# Designing a nanobody against a Chloroflexota nucleotidyltransferase domain

The starting design is a 124-residue nanobody modeled against a nucleotidyltransferase domain-containing protein from Chloroflexota.

Target sequence: MSAAQKQGVSADTLNKIVEKLVALASPSKIILFGSNARGEATPRSDLDILVIERELTTQHAEALRLGRALRHFMLPIDLVVVSETQFNRYRQVPGTVYYNSQKEGRVLYAQ

Starting nanobody: QVQLQESGGGLVQPGGSLRLSCAASGRTDSEGIMGWFRQAPGKGREFVASINWDGDETDYTDSVKGRFTISRDNAKNTMYLQMNNLKPEDTATYYCARSALGLLTRKESVYNHWGQGTQVTVSS

Modelled complex:
Amino acid sequence: MSAAQKQGVSADTLNKIVEKLVALASPSKIILFGSNARGEATPRSDLDILVIERELTTQHAEALRLGRALRHFMLPIDLVVVSETQFNRYRQVPGTVYYNSQKEGRVLYAQ
Amino acid sequence: QVQLQESGGGLVQPGGSLRLSCAASGRTDSEGIMGWFRQAPGKGREFVASINWDGDETDYTDSVKGRFTISRDNAKNTMYLQMNNLKPEDTATYYCARSALGLLTRKESVYNHWGQGTQVTVSS
Repeated sequence: MSAAQKQGVSADTLNKIVEKLVALASPSKIILFGSNARGEATPRSDLDILVIERELTTQHAEALRLGRALRHFMLPIDLVVVSETQFNRYRQVPGTVYYNSQKEGRVLYAQ
Repeated sequence: QVQLQESGGGLVQPGGSLRLSCAASGRTDSEGIMGWFRQAPGKGREFVASINWDGDETDYTDSVKGRFTISRDNAKNTMYLQMNNLKPEDTATYYCARSALGLLTRKESVYNHWGQGTQVTVSS
């Protein structure tokens, strides 16, 4: 186990988070982005997760629902929840989180 | 969803080589991990190797490390297991499997799509 791995969230913990998200939202894809995806995370870094759902009515309410369900992990998780339509619309637009997550992200789940 | 079909199994002498293929069909644009498991007669199914979508991370059970190489060709929707220096204890039915997870794992229960299996027999 490397020193860098001791500072980041373990793959096992990430998979448990993913399993919870899959149970609650049936997403089509989940992507880790930000410093954790780049291997630059510190223990204080947010765990930035993009959740892509086939259909999404209210983005803000869904993010709150999922965020509350993940509180027991006791990690600083930052969820961005989008529809497939919105992700596909903006994934080619530089400067968006969708573009950056596609370019630098690490796929955690792909149905 | 996705269907998996193994091929390339057979009878080989100790020290020989085989290459197993796992062709994926159906919805093949999914970026999940894939793996190989094997089951000898009368035994449980055990992890052999796994590979992520990009092909840049691999994992192997200790008994095959250095002898087996997992790879994938996403343009052909095919995963491979190159098996060299085969031993009688490698005799088993080999299964390819896929998980929607993106991070490698040896846990059989998280692989949700399976092929039918292909027989590998190592005998003199």

Residues are numbered sequentially along each chain, not by an antibody scheme. The nanobody's CDR3 loop lies along the target strand running from Arg106 to Ala110, where binder Ala100 and Gly102 make backbone hydrogen bonds. Binder Leu101 and Leu103 reach a neighboring helix, and CDR1 and CDR2 add polar contacts.

All structures and binding effects here are computed, and none has been tested by experiment. Each step makes one change to the baseline, the best design so far.

## Step 1: Alanine 100 to asparagine

Problem: Binder Ala100 packs against target Tyr109 and shares a backbone hydrogen bond with Ala110. What does a larger, polar side chain do here?

Solution: Computed binding goes up, and Asn100 joins the baseline. It keeps both contacts and also packs against target Ala110, although binder Arg98 loses its hydrogen bond to that residue. The closer fit to the strand probably outweighs the loss.

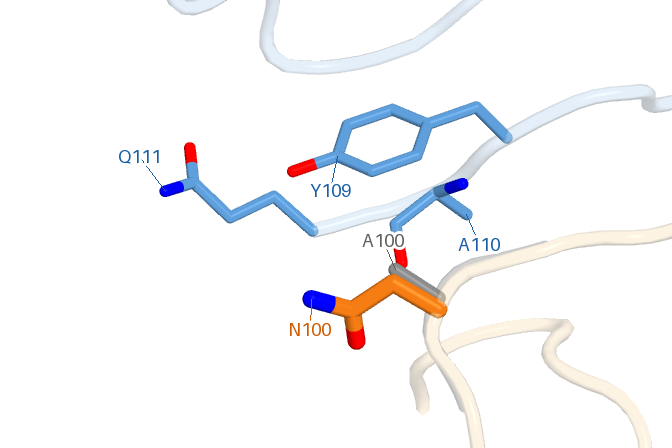
Alanine 100 to asparagine beside target Tyr109, Ala110 and Gln111, with the old side chain gray, the new one orange and the target's residues blue. In every panel, a dashed line is a polar contact in that particular model; the description keeps to bonds found in a majority of the models.

## Step 2: Serine 30 to glycine

Problem: In the starting model, Ser30 of CDR1 hydrogen-bonds to the target backbone at Ala110 and Gln111. What happens without its side chain?

Solution: The variant scores below the baseline and is dropped. Gly30 makes no lasting contact, suggesting that the serine hydroxyl helps hold the target's C-terminal end.

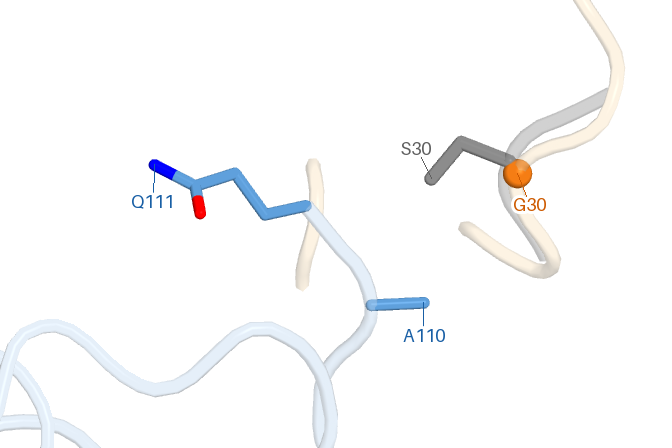
Serine 30 to glycine, with target Ala110 and Gln111.

## Step 3: Aspartate 29 to asparagine

Problem: Asp29 in CDR1 has no persistent contact with the target. Does removing its charge matter?

Solution: Predicted binding is about the same, so Asp29 stays. The asparagine does not engage the target either.

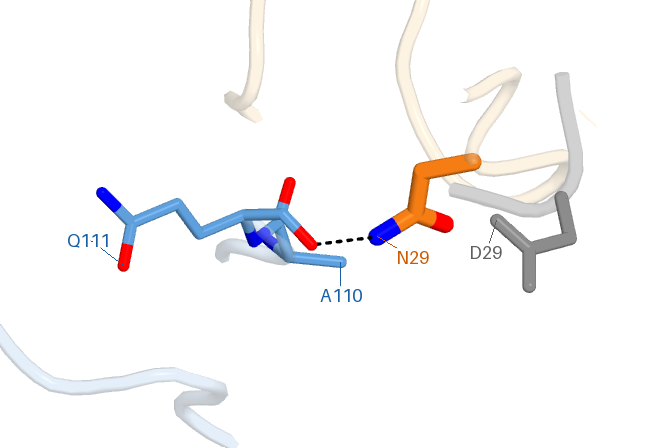
Aspartate 29 to asparagine, with target Ala110 and Gln111.

## Step 4: Leucine 101 to phenylalanine

Problem: Binder Leu101 rests on Asn15 and Val18 of the target helix. How does an aromatic ring fare?

Solution: This is a better predicted binder and becomes the baseline. Phe101 keeps both contacts and adds target Glu19 and Tyr109. Its broad ring spans helix and strand, probably burying surface that leucine leaves open.

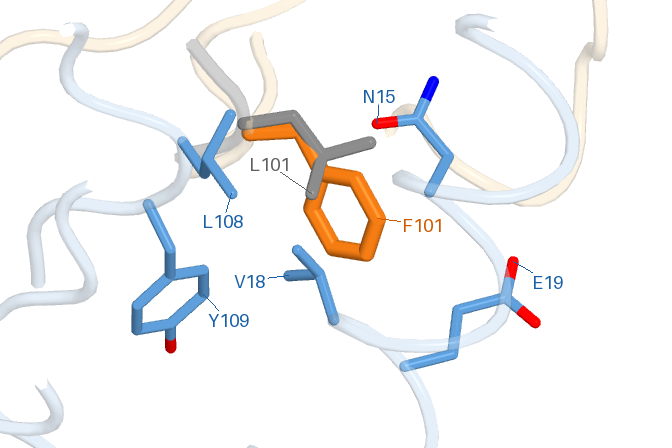
Leucine 101 to phenylalanine, with target Asn15, Val18, Glu19, Leu108 and Tyr109.

## Step 5: Serine 30 to aspartate

Problem: Binder Ser30 now hydrogen-bonds to the backbone of target Ala110. What follows if it becomes acidic?

Solution: Predicted binding is far weaker, and Ser30 stays. Asp30 only grazes Ala110. A carboxylate cannot donate a hydrogen bond as a hydroxyl can, and its charge may sit poorly near the target's backbone oxygens.

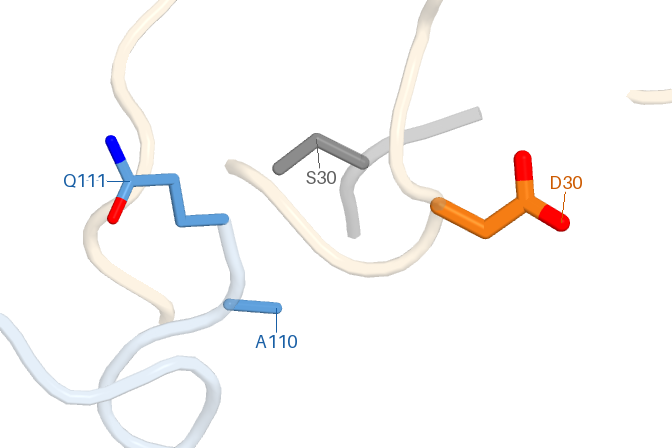
Serine 30 to aspartate, with target Ala110 and Gln111.

## Step 6: Threonine 105 to valine

Problem: Thr105 in CDR3 just brushes target Asn15. What is the effect of swapping its hydroxyl for a methyl group?

Solution: The two designs score about level, and Thr105 remains. Valine has a similar shape and makes the same glancing contact, so the hydroxyl seems to matter little.

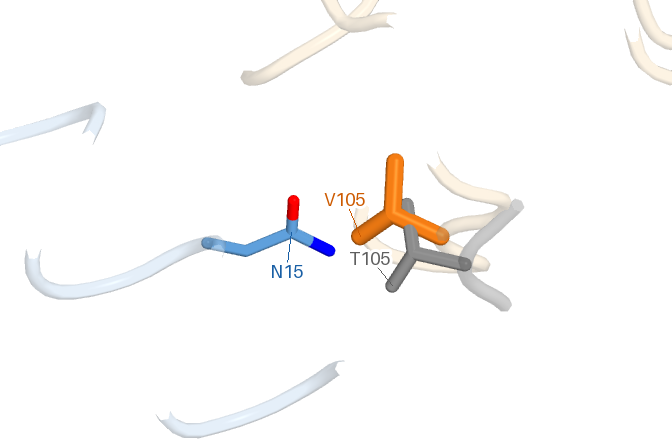
Threonine 105 to valine, with target Asn15.

## Step 7: Asparagine 100 to leucine

Problem: Binder Asn100 packs on target Tyr109 and Ala110 and bonds to the backbone of the latter. How does a nonpolar residue of similar size compare?

Solution: Computed binding goes down sharply, so Asn100 is kept. The model finds no reliable placement for the nanobody. Leucine's bulkier fork may suit the strand's polar edge less well than a flat amide, but no contacts are available to check this.

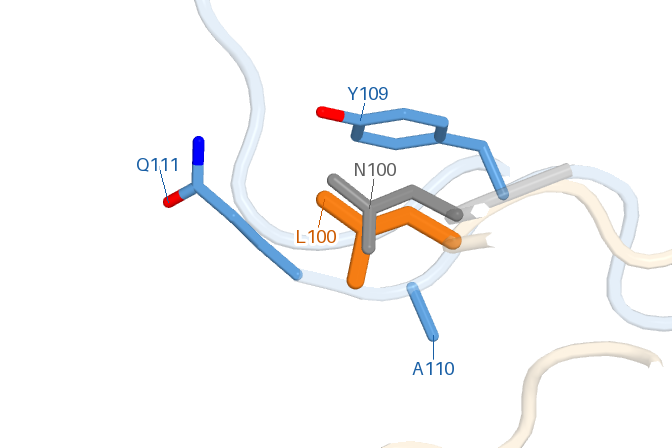
Asparagine 100 to leucine, with target Tyr109, Ala110 and Gln111.

## Step 8: Glycine 102 to leucine

Problem: Binder Gly102 meets the target only through a backbone hydrogen bond with Leu108. What does adding a side chain do?

Solution: Predicted binding is stronger, and Leu102 is carried forward. The hydrogen bond survives, and the side chain covers target Val107, Leu108 and Tyr109, which likely explains the gain.

Elsewhere, binder Val110 comes to rest on target Glu19. Binder Glu57 loses its salt bridge with target Arg106, while binder Arg27 no longer sits close to the like-charged target Arg54.

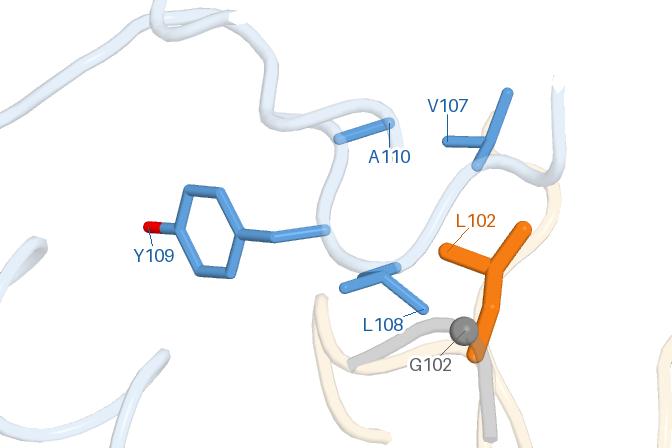
Glycine 102 to leucine, with target Val107, Leu108, Tyr109 and Ala110.

## Step 9: Leucine 102 to proline

Problem: Binder Leu102 covers target Val107 to Tyr109 and pairs with the Leu108 backbone. How does proline behave here?

Solution: It scores far below the baseline and is discarded. No dependable pose emerges. Proline lacks a backbone NH and restricts the chain's shape, so it probably disrupts pairing with the strand.

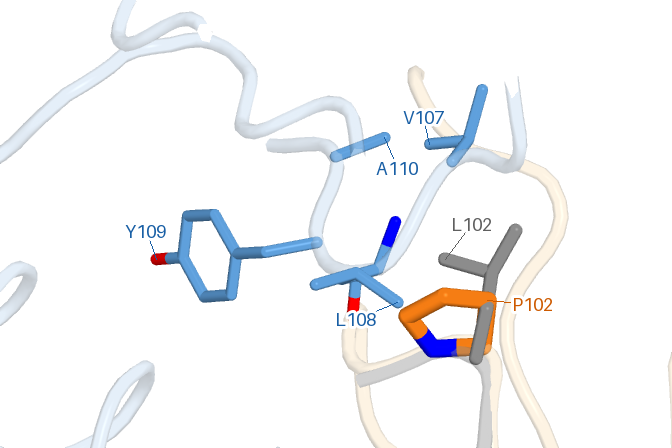
Leucine 102 to proline, laid onto the earlier design's pose, with target Val107, Leu108, Tyr109 and Ala110.

## Step 10: Asparagine 100 to leucine

Problem: Binder Asn100 still contacts target Tyr109 and Ala110. What does leucine do now that Leu102 is present?

Solution: The variant is a poorer predicted binder, though by less than in step 7, and Asn100 stays. This time the nanobody docks, and Leu100 keeps the old contacts while adding target Gln111. The contacts do not explain the decline, a reminder that touching more need not help.

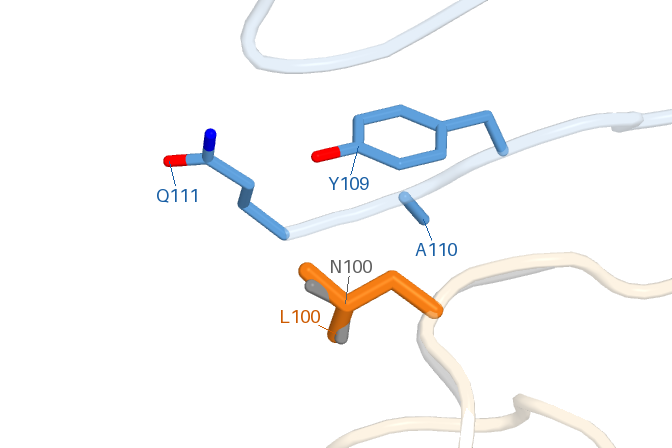
Asparagine 100 to leucine in the Leu102 design, with target Tyr109, Ala110 and Gln111.

## Step 11: Glutamate 57 to tryptophan

Problem: Glu57 in CDR2 lies at the fringe of the interface, lightly touching target Met1 and Arg106. What does a large aromatic residue do there?

Solution: Computed binding goes down, leaving Glu57 in place. Trp57 packs against Met1 alone. A chain end is often mobile and may offer little support, and the negative charge near Arg106 is gone.

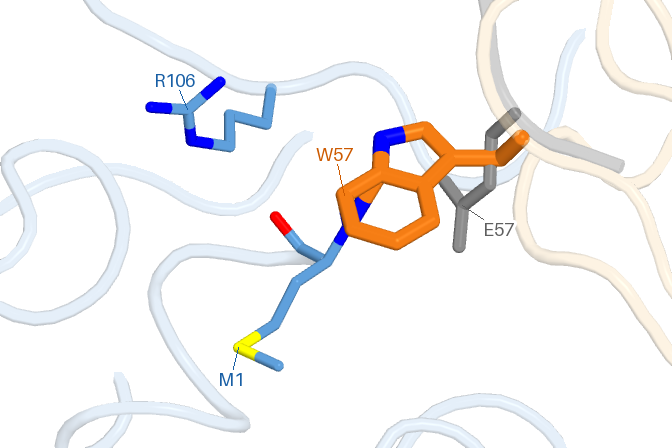
Glutamate 57 to tryptophan, with target Met1 and Arg106.

## Step 12: Aspartate 29 to asparagine

Problem: Binder Asp29 still has no stable target contact. How does neutralizing it fare with Phe101 and Leu102 present?

Solution: This time the change scores above the baseline and is adopted. Asn29 also stays clear of the target, so contacts offer no explanation. An indirect effect on charge or loop shape is possible, but step 3 showed no benefit.

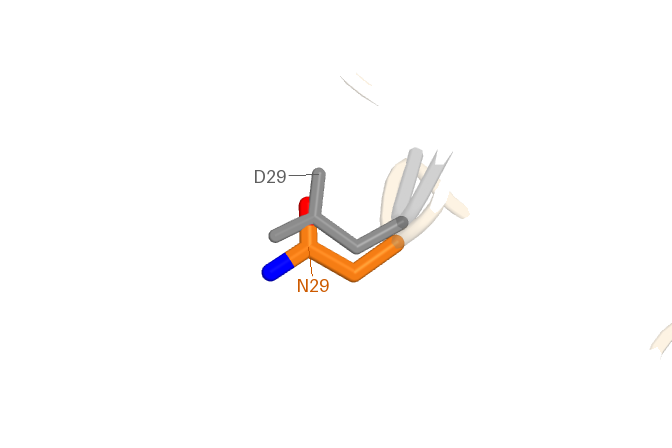
Aspartate 29 to asparagine, with no target residue close enough to be drawn.

## Step 13: Leucine 103 to tryptophan

Problem: Binder Leu103 nestles among target Ala11, Leu14 and Leu108, and its backbone hydrogen-bonds to Asn15. What happens with a much larger side chain?

Solution: Predicted binding is much weaker, and Leu103 is retained. The complex has no trustworthy pose. Tryptophan is probably too bulky for this nonpolar pocket between helix and strand.

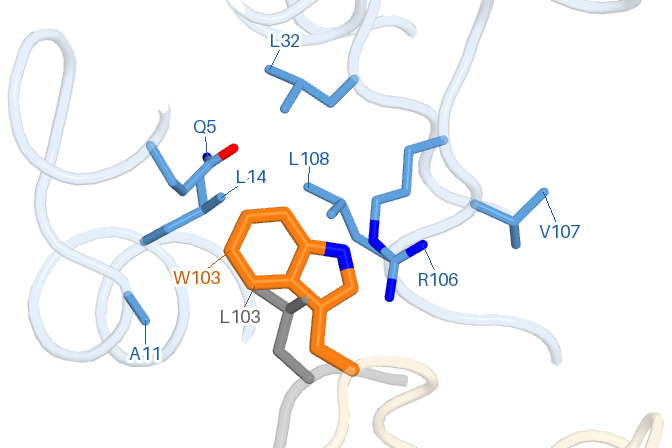
Leucine 103 to tryptophan, with target residues including Ala11, Leu14, Arg106 and Leu108.

## Step 14: Asparagine 100 to arginine

Problem: Binder Asn100 sits against target Tyr109 and Ala110. How does a long, positive side chain compare?

Solution: This is a far poorer predicted binder and is set aside. Its placement is uncertain. Since alanine docks and asparagine improves on it, while leucine and arginine fall short of asparagine, the position seems to prefer a compact, neutral residue, ideally a polar one.

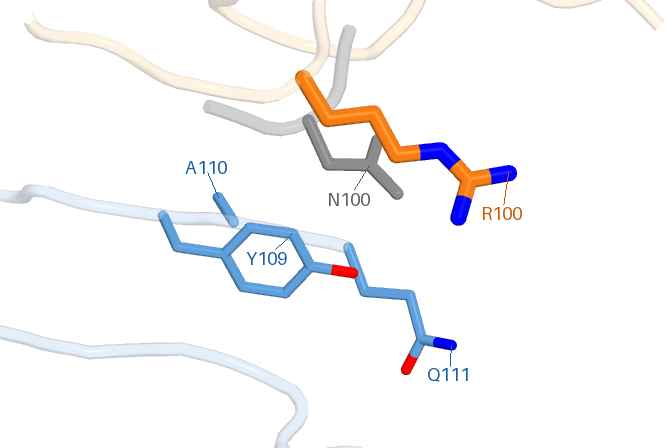
Asparagine 100 to arginine, with target Tyr109, Ala110 and Gln111.

## Step 15: Phenylalanine 101 to leucine

Problem: Binder Phe101 touches target Asn15, Val18, Glu19 and Tyr109. What does restoring the original leucine do in the current design?

Solution: Computed binding goes down steeply, so Phe101 stays. Leu101 reaches only Asn15 and Val18. This mirrors step 4 and supports the idea that the ring's reach to Glu19 and Tyr109 matters.

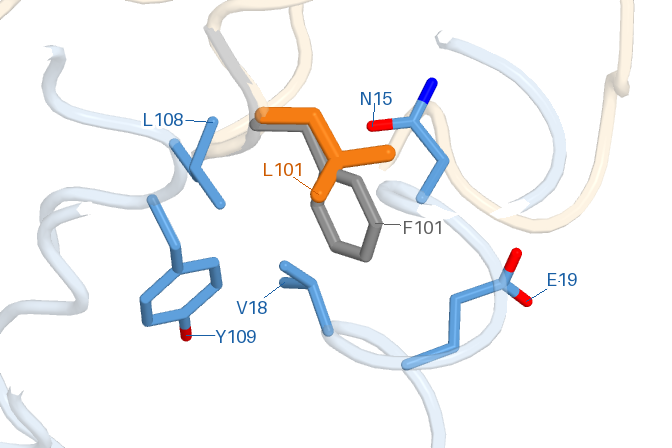
Phenylalanine 101 to leucine, with target Asn15, Val18, Glu19, Leu108 and Tyr109.

## Step 16: Leucine 103 to glutamate

Problem: Binder Leu103 packs on target Ala11, Leu14 and Leu108. What is the effect of an acidic residue here?

Solution: The variant scores far below the baseline and is not kept. The model cannot settle on a pose. Burying a charge among nonpolar side chains would cost it its surrounding water, a likely cause of the drop.

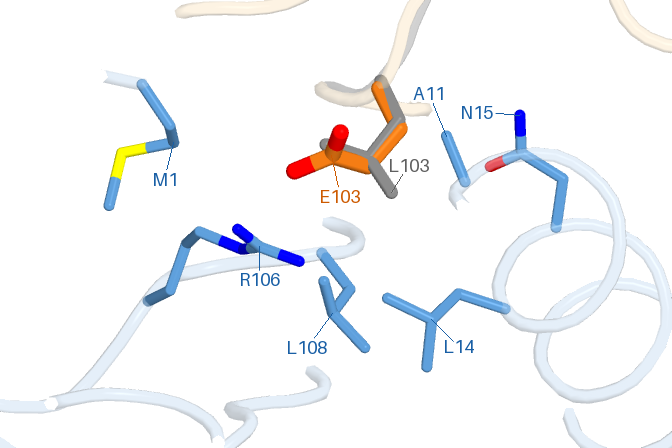
Leucine 103 to glutamate, with target residues including Ala11, Leu14, Asn15 and Leu108.

## Step 17: Leucine 102 to histidine

Problem: Binder Leu102 lies across target Val107, Leu108 and Tyr109. How does a polar ring compare?

Solution: Predicted binding is essentially unchanged, and Leu102 remains. His102 covers the same residues and keeps the backbone bond to Leu108, while binder Ser30 gains packing on target Gln111. Covering the strand and pairing with it appear to matter more than being strictly nonpolar.

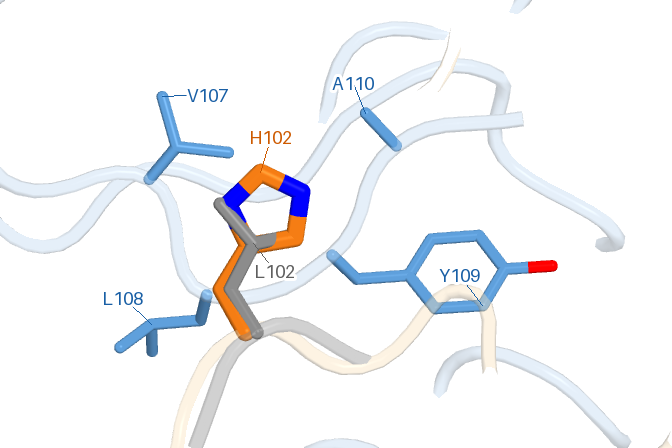
Leucine 102 to histidine, with target Val107, Leu108, Tyr109 and Ala110.

## Step 18: Leucine 103 to valine

Problem: Binder Leu103 contacts target Ala11, Leu14 and Leu108, with a backbone bond to Asn15. What does a shorter nonpolar side chain do?

Solution: The result is a much poorer predicted binder, so Leu103 stays. Val103 keeps the hydrogen bond and packs on Ala11 and Asn15, but loses Leu14 and Leu108. It seems too short to fill the pocket.

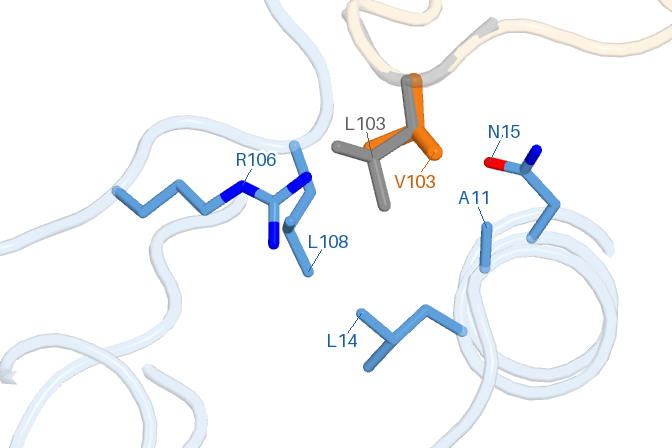
Leucine 103 to valine, with target Ala11, Leu14, Asn15, Arg106 and Leu108.

## Step 19: Phenylalanine 101 to proline

Problem: Binder Phe101 bridges target Asn15, Val18 and Glu19 on the helix and Tyr109 on the strand. What happens with proline's small, rigid ring?

Solution: Predicted binding is far weaker, and Phe101 is kept. No convincing pose is found. Proline lacks the aromatic ring's reach and may also distort the backbone between the two residues that bond to the strand.

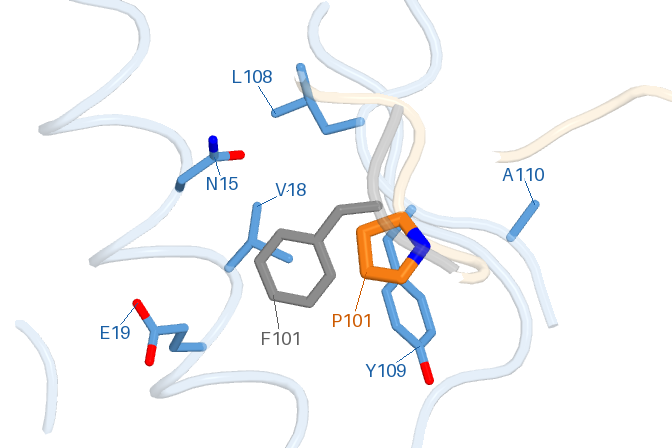
Phenylalanine 101 to proline, laid onto the earlier design's pose, with target residues including Asn15, Val18, Glu19 and Tyr109.

## The final design

The best design is the one from step 12. It carries aspartate 29 to asparagine, alanine 100 to asparagine, leucine 101 to phenylalanine and glycine 102 to leucine. It scores far above the start, and its interface is modeled with confidence.

Final nanobody: QVQLQESGGGLVQPGGSLRLSCAASGRTNSEGIMGWFRQAPGKGREFVASINWDGDETDYTDSVKGRFTISRDNAKNTMYLQMNNLKPEDTATYYCARSNFLLLTRKESVYNHWGQGTQVTVSS

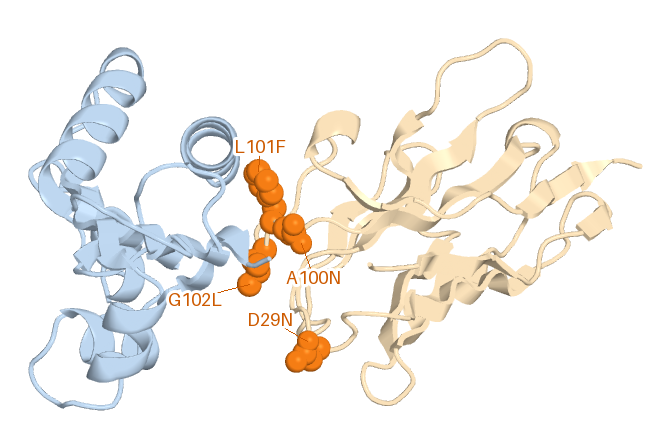
The whole final complex, with the target pale blue, the binder pale orange and the side chains that differ from the start as orange spheres.

## What this target wants from a binder

The predictions favor an interface carried by CDR3 positions 100 to 103, pairing with the target strand through its backbone while side chains reach the helix.

Position 100 does best with compact, polar asparagine against target Tyr109 and Ala110. Position 101 favors an aromatic ring spanning target Asn15, Val18, Glu19 and Tyr109. Position 102 needs a side chain that covers target Val107 to Tyr109 while preserving the backbone bond, and leucine and histidine both serve. Position 103 favors leucine, sized for the pocket of target Ala11, Leu14 and Leu108.

Around this core, binder Lys107 forms a salt bridge with target Glu19, and binder Val110 packs against the same residue, though neither was varied. Serine is favored at binder position 30 and glutamate over tryptophan at 57, while the benefit of Asn29 is unexplained.

The predictions argue against proline at 101 or 102, leucine or arginine at 100, glycine or aspartate at 30, and a shorter, much bulkier or acidic side chain at 103.